Editing an Antibody Against the C.SnaBI Control Protein

The target is C.SnaBI, a bacterial control protein. The site spans several helices and their connecting loops, mixing hydrophobic side chains with polar and charged ones.

Target sequence: MNSLSTAIAQALVKYRHLSHLSQEELADAAGIHRTYVSQIERGLKMPTVAILFKISKALNIRASDLIGEIEGQYAELQD

Starting antibody Fv: VH: QVQLVQSGAEVKKPGASVKVSCKAFGYTDTFDTFHWVRQAPGQGLEWVGWILLKYGKINYAQKFQGRVTMTRDTSISTAYMELSRLRSDDTAVYYCARTWGPFDSLEIWGQGTMVTVSS VL: DIQMTQSPSSVSASVGDRVTIACRASESVDFILNWYQQRPGKAPQLLIYASSRLASGVPSRFSGSGSGTDFTLTINSLQPEDFATYYCQQLGRAPYTFGGGTKLEIK

Here is the predicted structure of the unmutated complex.
């Protein structure tokens, strides 16, 4: 697993918990399979930009907000 | 624009229960979290809990656990807070407030419901 | 529970002054800290969310900063409508506690 997939996983877990959603509830809201959410959060899948937009809409944030969190997590991992 | 309209003032005796409603008008996202916050006369703000409208998930402050019940009716965009075994120190204005997004920012507030508990 | 200590409890200031209000958390709340304004007899209104983000419709003379445990609200060039009570609220961990408030009074 690389630092970017870890940063994405951590950002998604953080924002999903802040939204009070389970993995299944986020998947339902985003129109994607629950397994895909689980795989992203375990660092096993890299989401496309299209998937990041779907997730951001389900979390009621801009995609740039989610990417900003990913960048922050990634910077922490480089230390 | 979303507006929150709460039920009217209530006067209760100690030991009774009260149920306050909070109806949302305008566009409401199903992922919004509705918070309940109270304020005793001349005092600060106190968080009671939240309910996630779509799934009915709840989180109560420990102080109110066992006495508060939060419910909703999504068909009429309404959240409810019921507080039981009322005491005189439950006298307060009870606010509902809606968040947007994951930061629980309380952006839209109801007008408040005064609940008076007196013998 | 995370305790929020707000200071000062009251402040007297004149129109045009700069005022800074502090809020300290007993534990880190990361950046998840909101500021509210409450005028007498009215519901609170959101000013700042996520420590530093200005809520919609809020004048730019309001700003917020801080992370972790120490947060500030700054009001530049006070206006007559700014005389109210201000509260911080942490949303890092439930229960989502408020500070005790800061009453801003006209000098």

HC and LC mark the antibody's heavy and light chains, each numbered sequentially, and CDRs are its binding loops. All structures and outcomes here are computed predictions about the interface, not measurements. The starting antibody is the first "best design so far."

1. True or false: HC Y55R and the best design so far are predicted to bind about equally? Result: False; the mutant fares worse. In CDR-H2, Tyr55 rests against target Glu25 and hydrogen-bonds to target Asp28. Arginine might seem suited to these acids, but the mutant cannot be placed reliably, so its contacts are unknown.

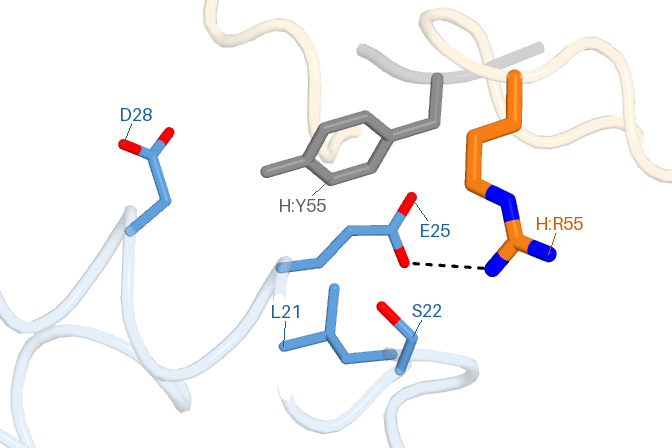
HC Y55R, with the old side chain in gray, the new in orange, and target Leu21, Ser22, Glu25 and Asp28 in blue. Here and below, any dashes link polar atoms that lie close in one sampled model; some don't hold up in repeat predictions, and the text doesn't count them.

2. Where does HC F31L with HC W50P land in predicted binding? Result: Below the best design so far. Phe31 in CDR-H1 touches target Ala29, and Trp50 in CDR-H2 lies against target His20. No dependable binding mode emerges. Proline removes an aromatic surface and may distort the backbone, though neither edit is tested alone.

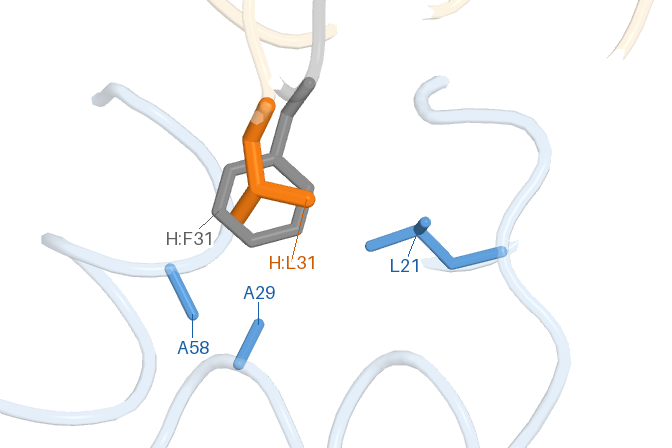
HC F31L near target Leu21, Ala29 and Ala58.

3. Does HC W50Q with HC Y55N improve predicted binding? Result: No, it is a regression. Smaller amides replace the rings that meet target His20, Glu25 and Asp28. Lost packing is a plausible cause, but the mutant's position is too uncertain to confirm it.

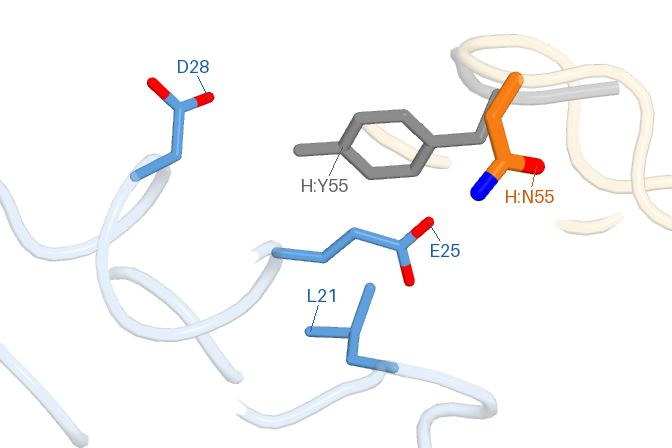
HC Y55N, overlaid on the earlier design's pose, with target Leu21, Glu25 and Asp28.

4. How does predicted affinity change with HC K57Y? Result: It falls. Lys57 in CDR-H2 hydrogen-bonds to the backbone of target His20 and lies along target Glu25, forming a salt bridge. Neutral tyrosine cannot keep that charge pairing, which may be why no convincing complex emerges.

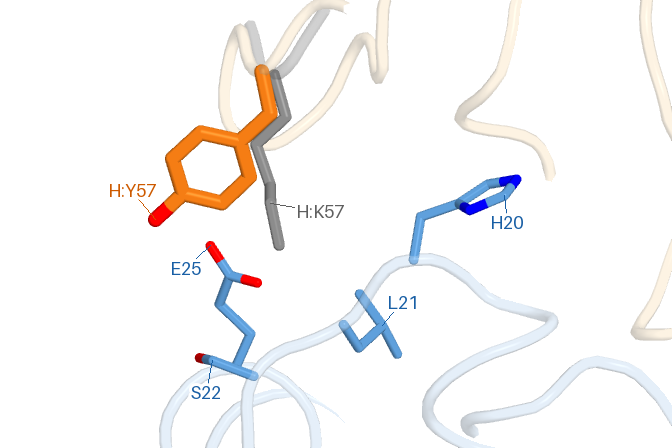
HC K57Y, overlaid on the earlier design's pose, with target His20, Leu21, Ser22 and Glu25.

5. What is the verdict on LC R53G: tighter, looser or the same predicted binding? Result: Looser. Arg53 in CDR-L2 forms a salt bridge with target Asp65. Glycine removes the charge and may make the loop more flexible; how the mutant sits is unresolved.

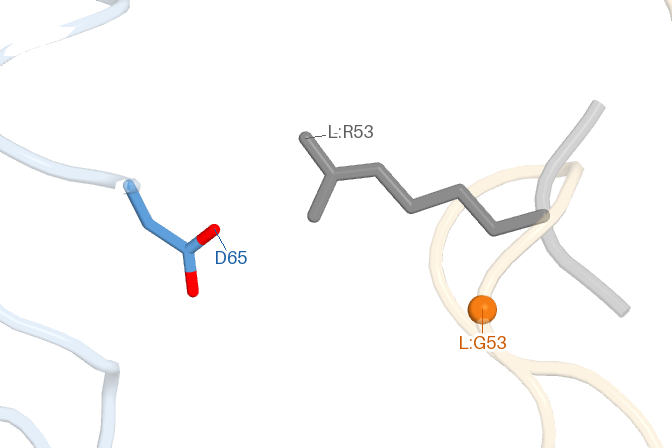
LC R53G near target Asp65.

6. True or false: HC P102N with LC R53N leaves predicted binding about equal? Result: False; it worsens. Pro102 in CDR-H3 nestles against target Leu18, Ser19 and Ile61. Asparagine may suit that largely hydrophobic patch poorly, but the LC charge facing target Asp65 also disappears, and the modelled complex is unreliable.

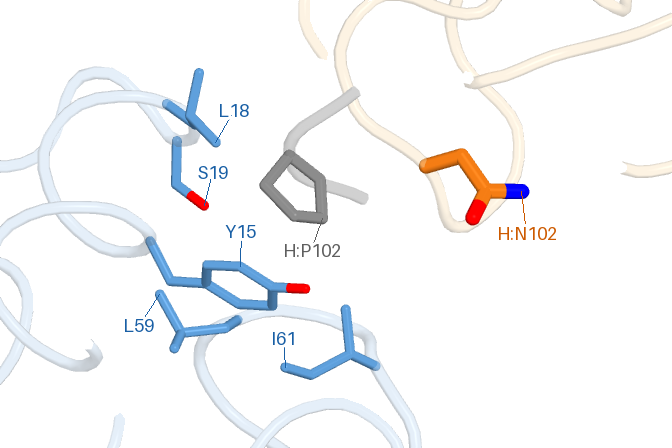
HC P102N, overlaid on the earlier design's pose, with target Leu18, Ser19 and Ile61.

7. Where do predictions place HC F31L with HC F103E? Result: Below the best design so far. HC Phe31 meets target Ala29, while Phe103 in CDR-H3 leans on target Tyr15. Putting a charge against that ring could be costly, but the edits come together and yield no trustworthy placement.

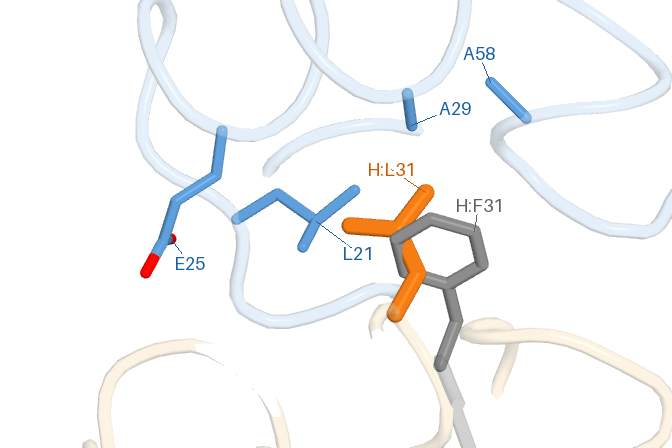
HC F31L near target Leu21, Glu25, Ala29 and Ala58.

8. Is HC K57L with HC P102W a predicted improvement? Result: No, a step back. Leucine gives up the salt bridge to target Glu25, and tryptophan may crowd the patch around target Leu18 and Ile61. With the mutant's orientation uncertain, these explanations remain inferences.

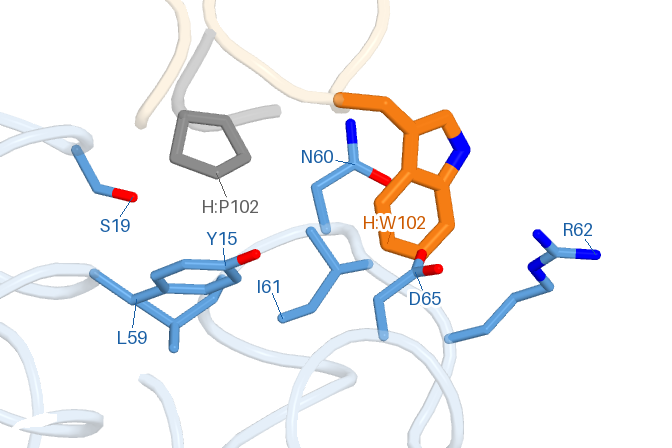
HC P102W, overlaid on the earlier design's pose, with target Tyr15, Ser19, Leu59, Asn60 and Ile61.

9. What happens to predicted affinity with LC I32L? Result: It rises, and the edit is carried forward. This CDR-L1 position touches target Leu18 before and after. Elsewhere, HC Trp100 gains hydrogen bonds to the backbone of target Ala58 and, through its own backbone, to target Asn60, while HC Pro102 leaves target Ser19. Moving the side chain's branch point may let CDR-H3 settle differently.

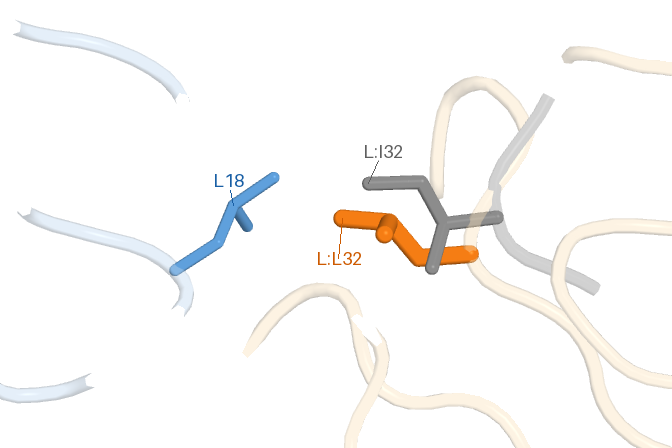
LC I32L beside target Leu18.

10. Is modelled binding tighter, looser or the same with HC F31V? Result: Tighter, so this edit is kept too. Phenylalanine touches target Ala29, whereas valine meets target Leu21. HC Tyr55 also gains contact with Leu21 and a hydrogen bond to the backbone of target Glu25, and HC Leu52 reaches target His20. The compact valine may let neighboring loops approach more closely.

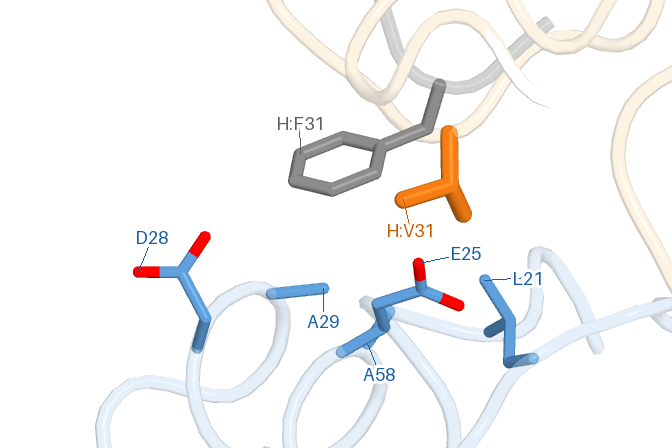
HC F31V near target Leu21, Glu25, Asp28, Ala29 and Ala58.

11. True or false: LC F31Y with LC A94E is predicted to roughly match the best design so far? Result: True, and neither edit is kept. In CDR-L1, tyrosine preserves phenylalanine's contact with target Lys14 and adds a hydrogen bond to it. In CDR-L3, Ala94 has no lasting target contact, and glutamate only grazes target His20.

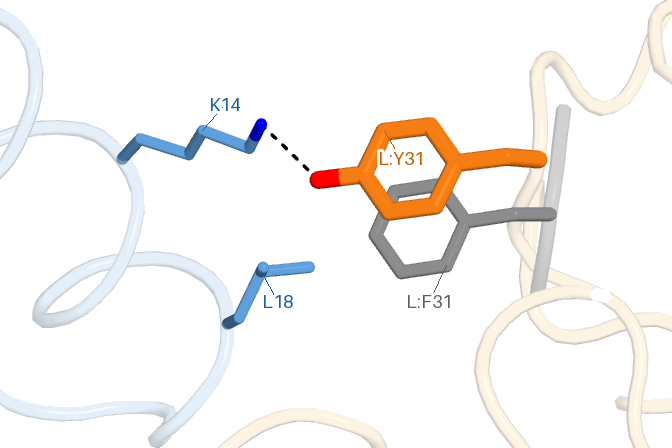
LC F31Y beside target Lys14 and Leu18.

12. Where does HC D104L land in predicted binding? Result: Below the best design so far. Asp104 in CDR-H3 sits against target His20 and hydrogen-bonds to it. Leucine cannot make that bond and merely brushes target Leu18 and His20, suggesting that this spot needs a polar partner.

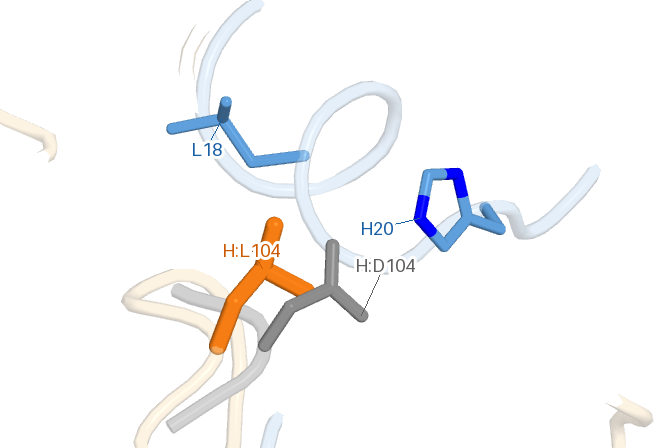
HC D104L beside target Leu18 and His20.

13. Does HC L52S with HC W100Q improve predicted binding? Result: No, it is a large regression. In CDR-H2, serine loses leucine's contact with target His20. In CDR-H3, Trp100 packs against and hydrogen-bonds with target Ala58 and Asn60, whereas glutamine hardly reaches Asn60. Weakening separate parts of the interface together may explain the size of the drop.

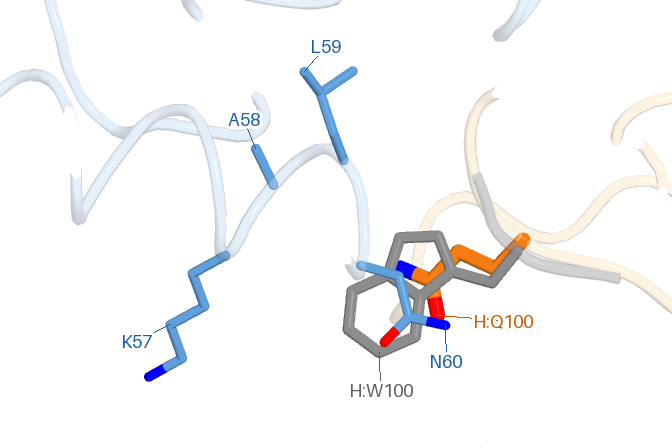
HC W100Q near target Lys57, Ala58, Leu59 and Asn60.

14. How does predicted affinity respond to LC D30E with LC L91V? Result: It rises, and both edits are carried forward. Neither position, in CDR-L1 and CDR-L3 respectively, holds a steady target contact before or after; LC Asp30's initial salt bridge to target Lys14 is already gone. HC Asp32 gains a hydrogen bond to target Asn60, while HC Leu52 leaves target His20. The benefit seems indirect and cannot be assigned to either edit.

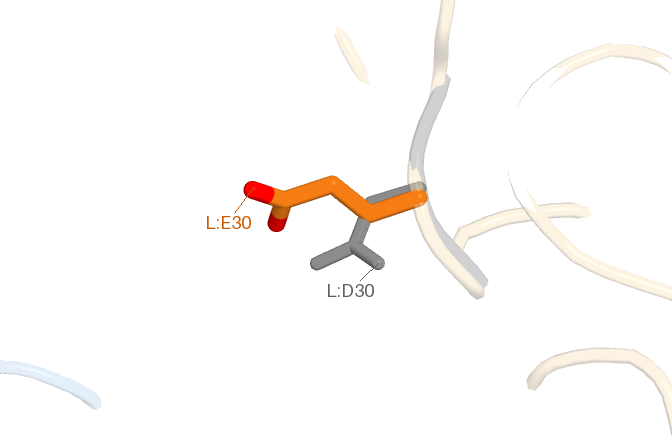
LC D30E, with no target residue close enough to draw.

15. Is predicted binding tighter, looser or the same with LC F31Y alone? Result: About the same, so phenylalanine stays. Either ring lies against target Lys14, and tyrosine again adds a hydrogen bond. That bond may do little more than replace bonds to water.

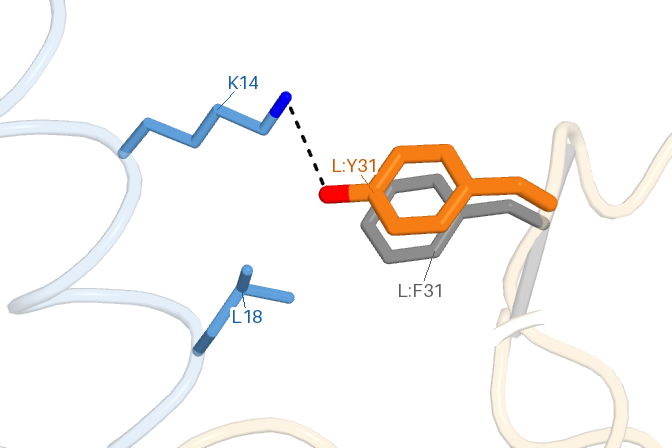
LC F31Y with target Lys14 and Leu18.

16. True or false: HC T30S with HC G101Q leaves predicted binding about equal? Result: False; it worsens, and the edits are dropped. In CDR-H1, serine loses threonine's faint contact with target Asn60. In CDR-H3, Gly101 skims target Leu59 and Asn60, while glutamine rests on target Ser19. HC Leu52 regains target His20, and HC Lys54 forms a salt bridge with target Asp28, so the contacts do not explain the decline.

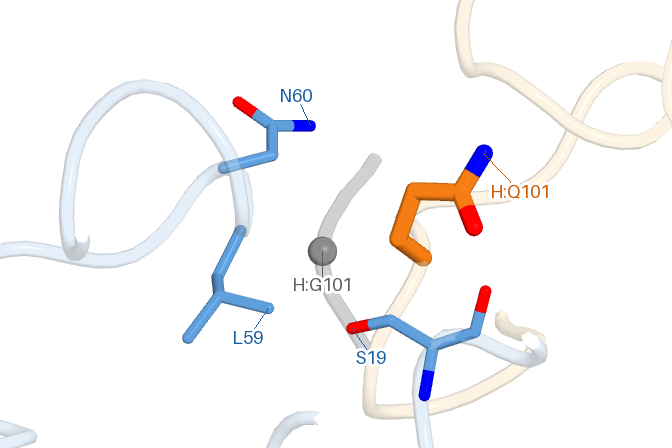
HC G101Q near target Ser19, Leu59 and Asn60.

The overall best design carries HC F31V with LC D30E, I32L and L91V. It is predicted to bind far better than the start, with moderate confidence in its modelled interface.

Final sequence: VH: QVQLVQSGAEVKKPGASVKVSCKAFGYTDTVDTFHWVRQAPGQGLEWVGWILLKYGKINYAQKFQGRVTMTRDTSISTAYMELSRLRSDDTAVYYCARTWGPFDSLEIWGQGTMVTVSS VL: DIQMTQSPSSVSASVGDRVTIACRASESVEFLLNWYQQRPGKAPQLLIYASSRLASGVPSRFSGSGSGTDFTLTINSLQPEDFATYYCQQVGRAPYTFGGGTKLEIK

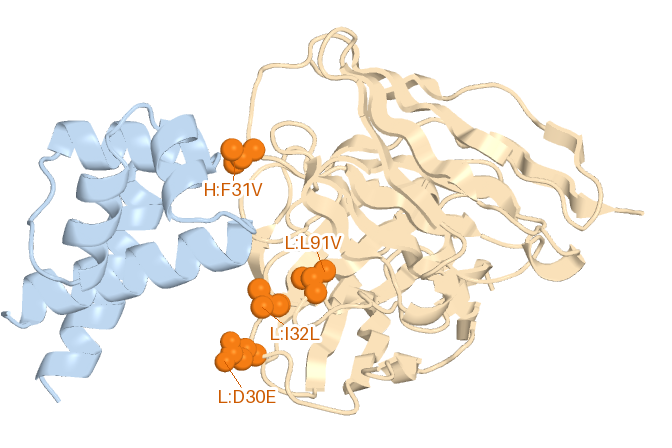
The final complex, with the target pale blue, the antibody pale orange and side chains changed from the start as orange spheres.

So what does this target want? The predictions favor modest hydrophobic side chains against its aliphatic patches: HC Val31 on target Leu21, LC Leu32 on target Leu18, and HC Pro102 on target Leu18 and Ile61. They favor HC Tyr55 and a positive HC Lys57 at the acidic stretch around target Glu25 and Asp28. Target His20 and Asn60 each take an aromatic ring and a hydrogen-bonding acid: HC Trp50 and Asp104 for the former, HC Trp100 and Asp32 for the latter. Target Lys14 accepts phenylalanine or tyrosine at LC position 31, and LC Glu30 and Val91 help as a pair without steady contact.

The predictions argue against swapping HC Tyr55 for arginine or removing the charges of HC Lys57, HC Asp104 or LC Arg53, although the last has no steady contact in the final model. Paired edits also suggest caution about trading interface aromatics for polar side chains or altering HC Gly101 and Pro102. An added contact alone does not guarantee better predicted binding.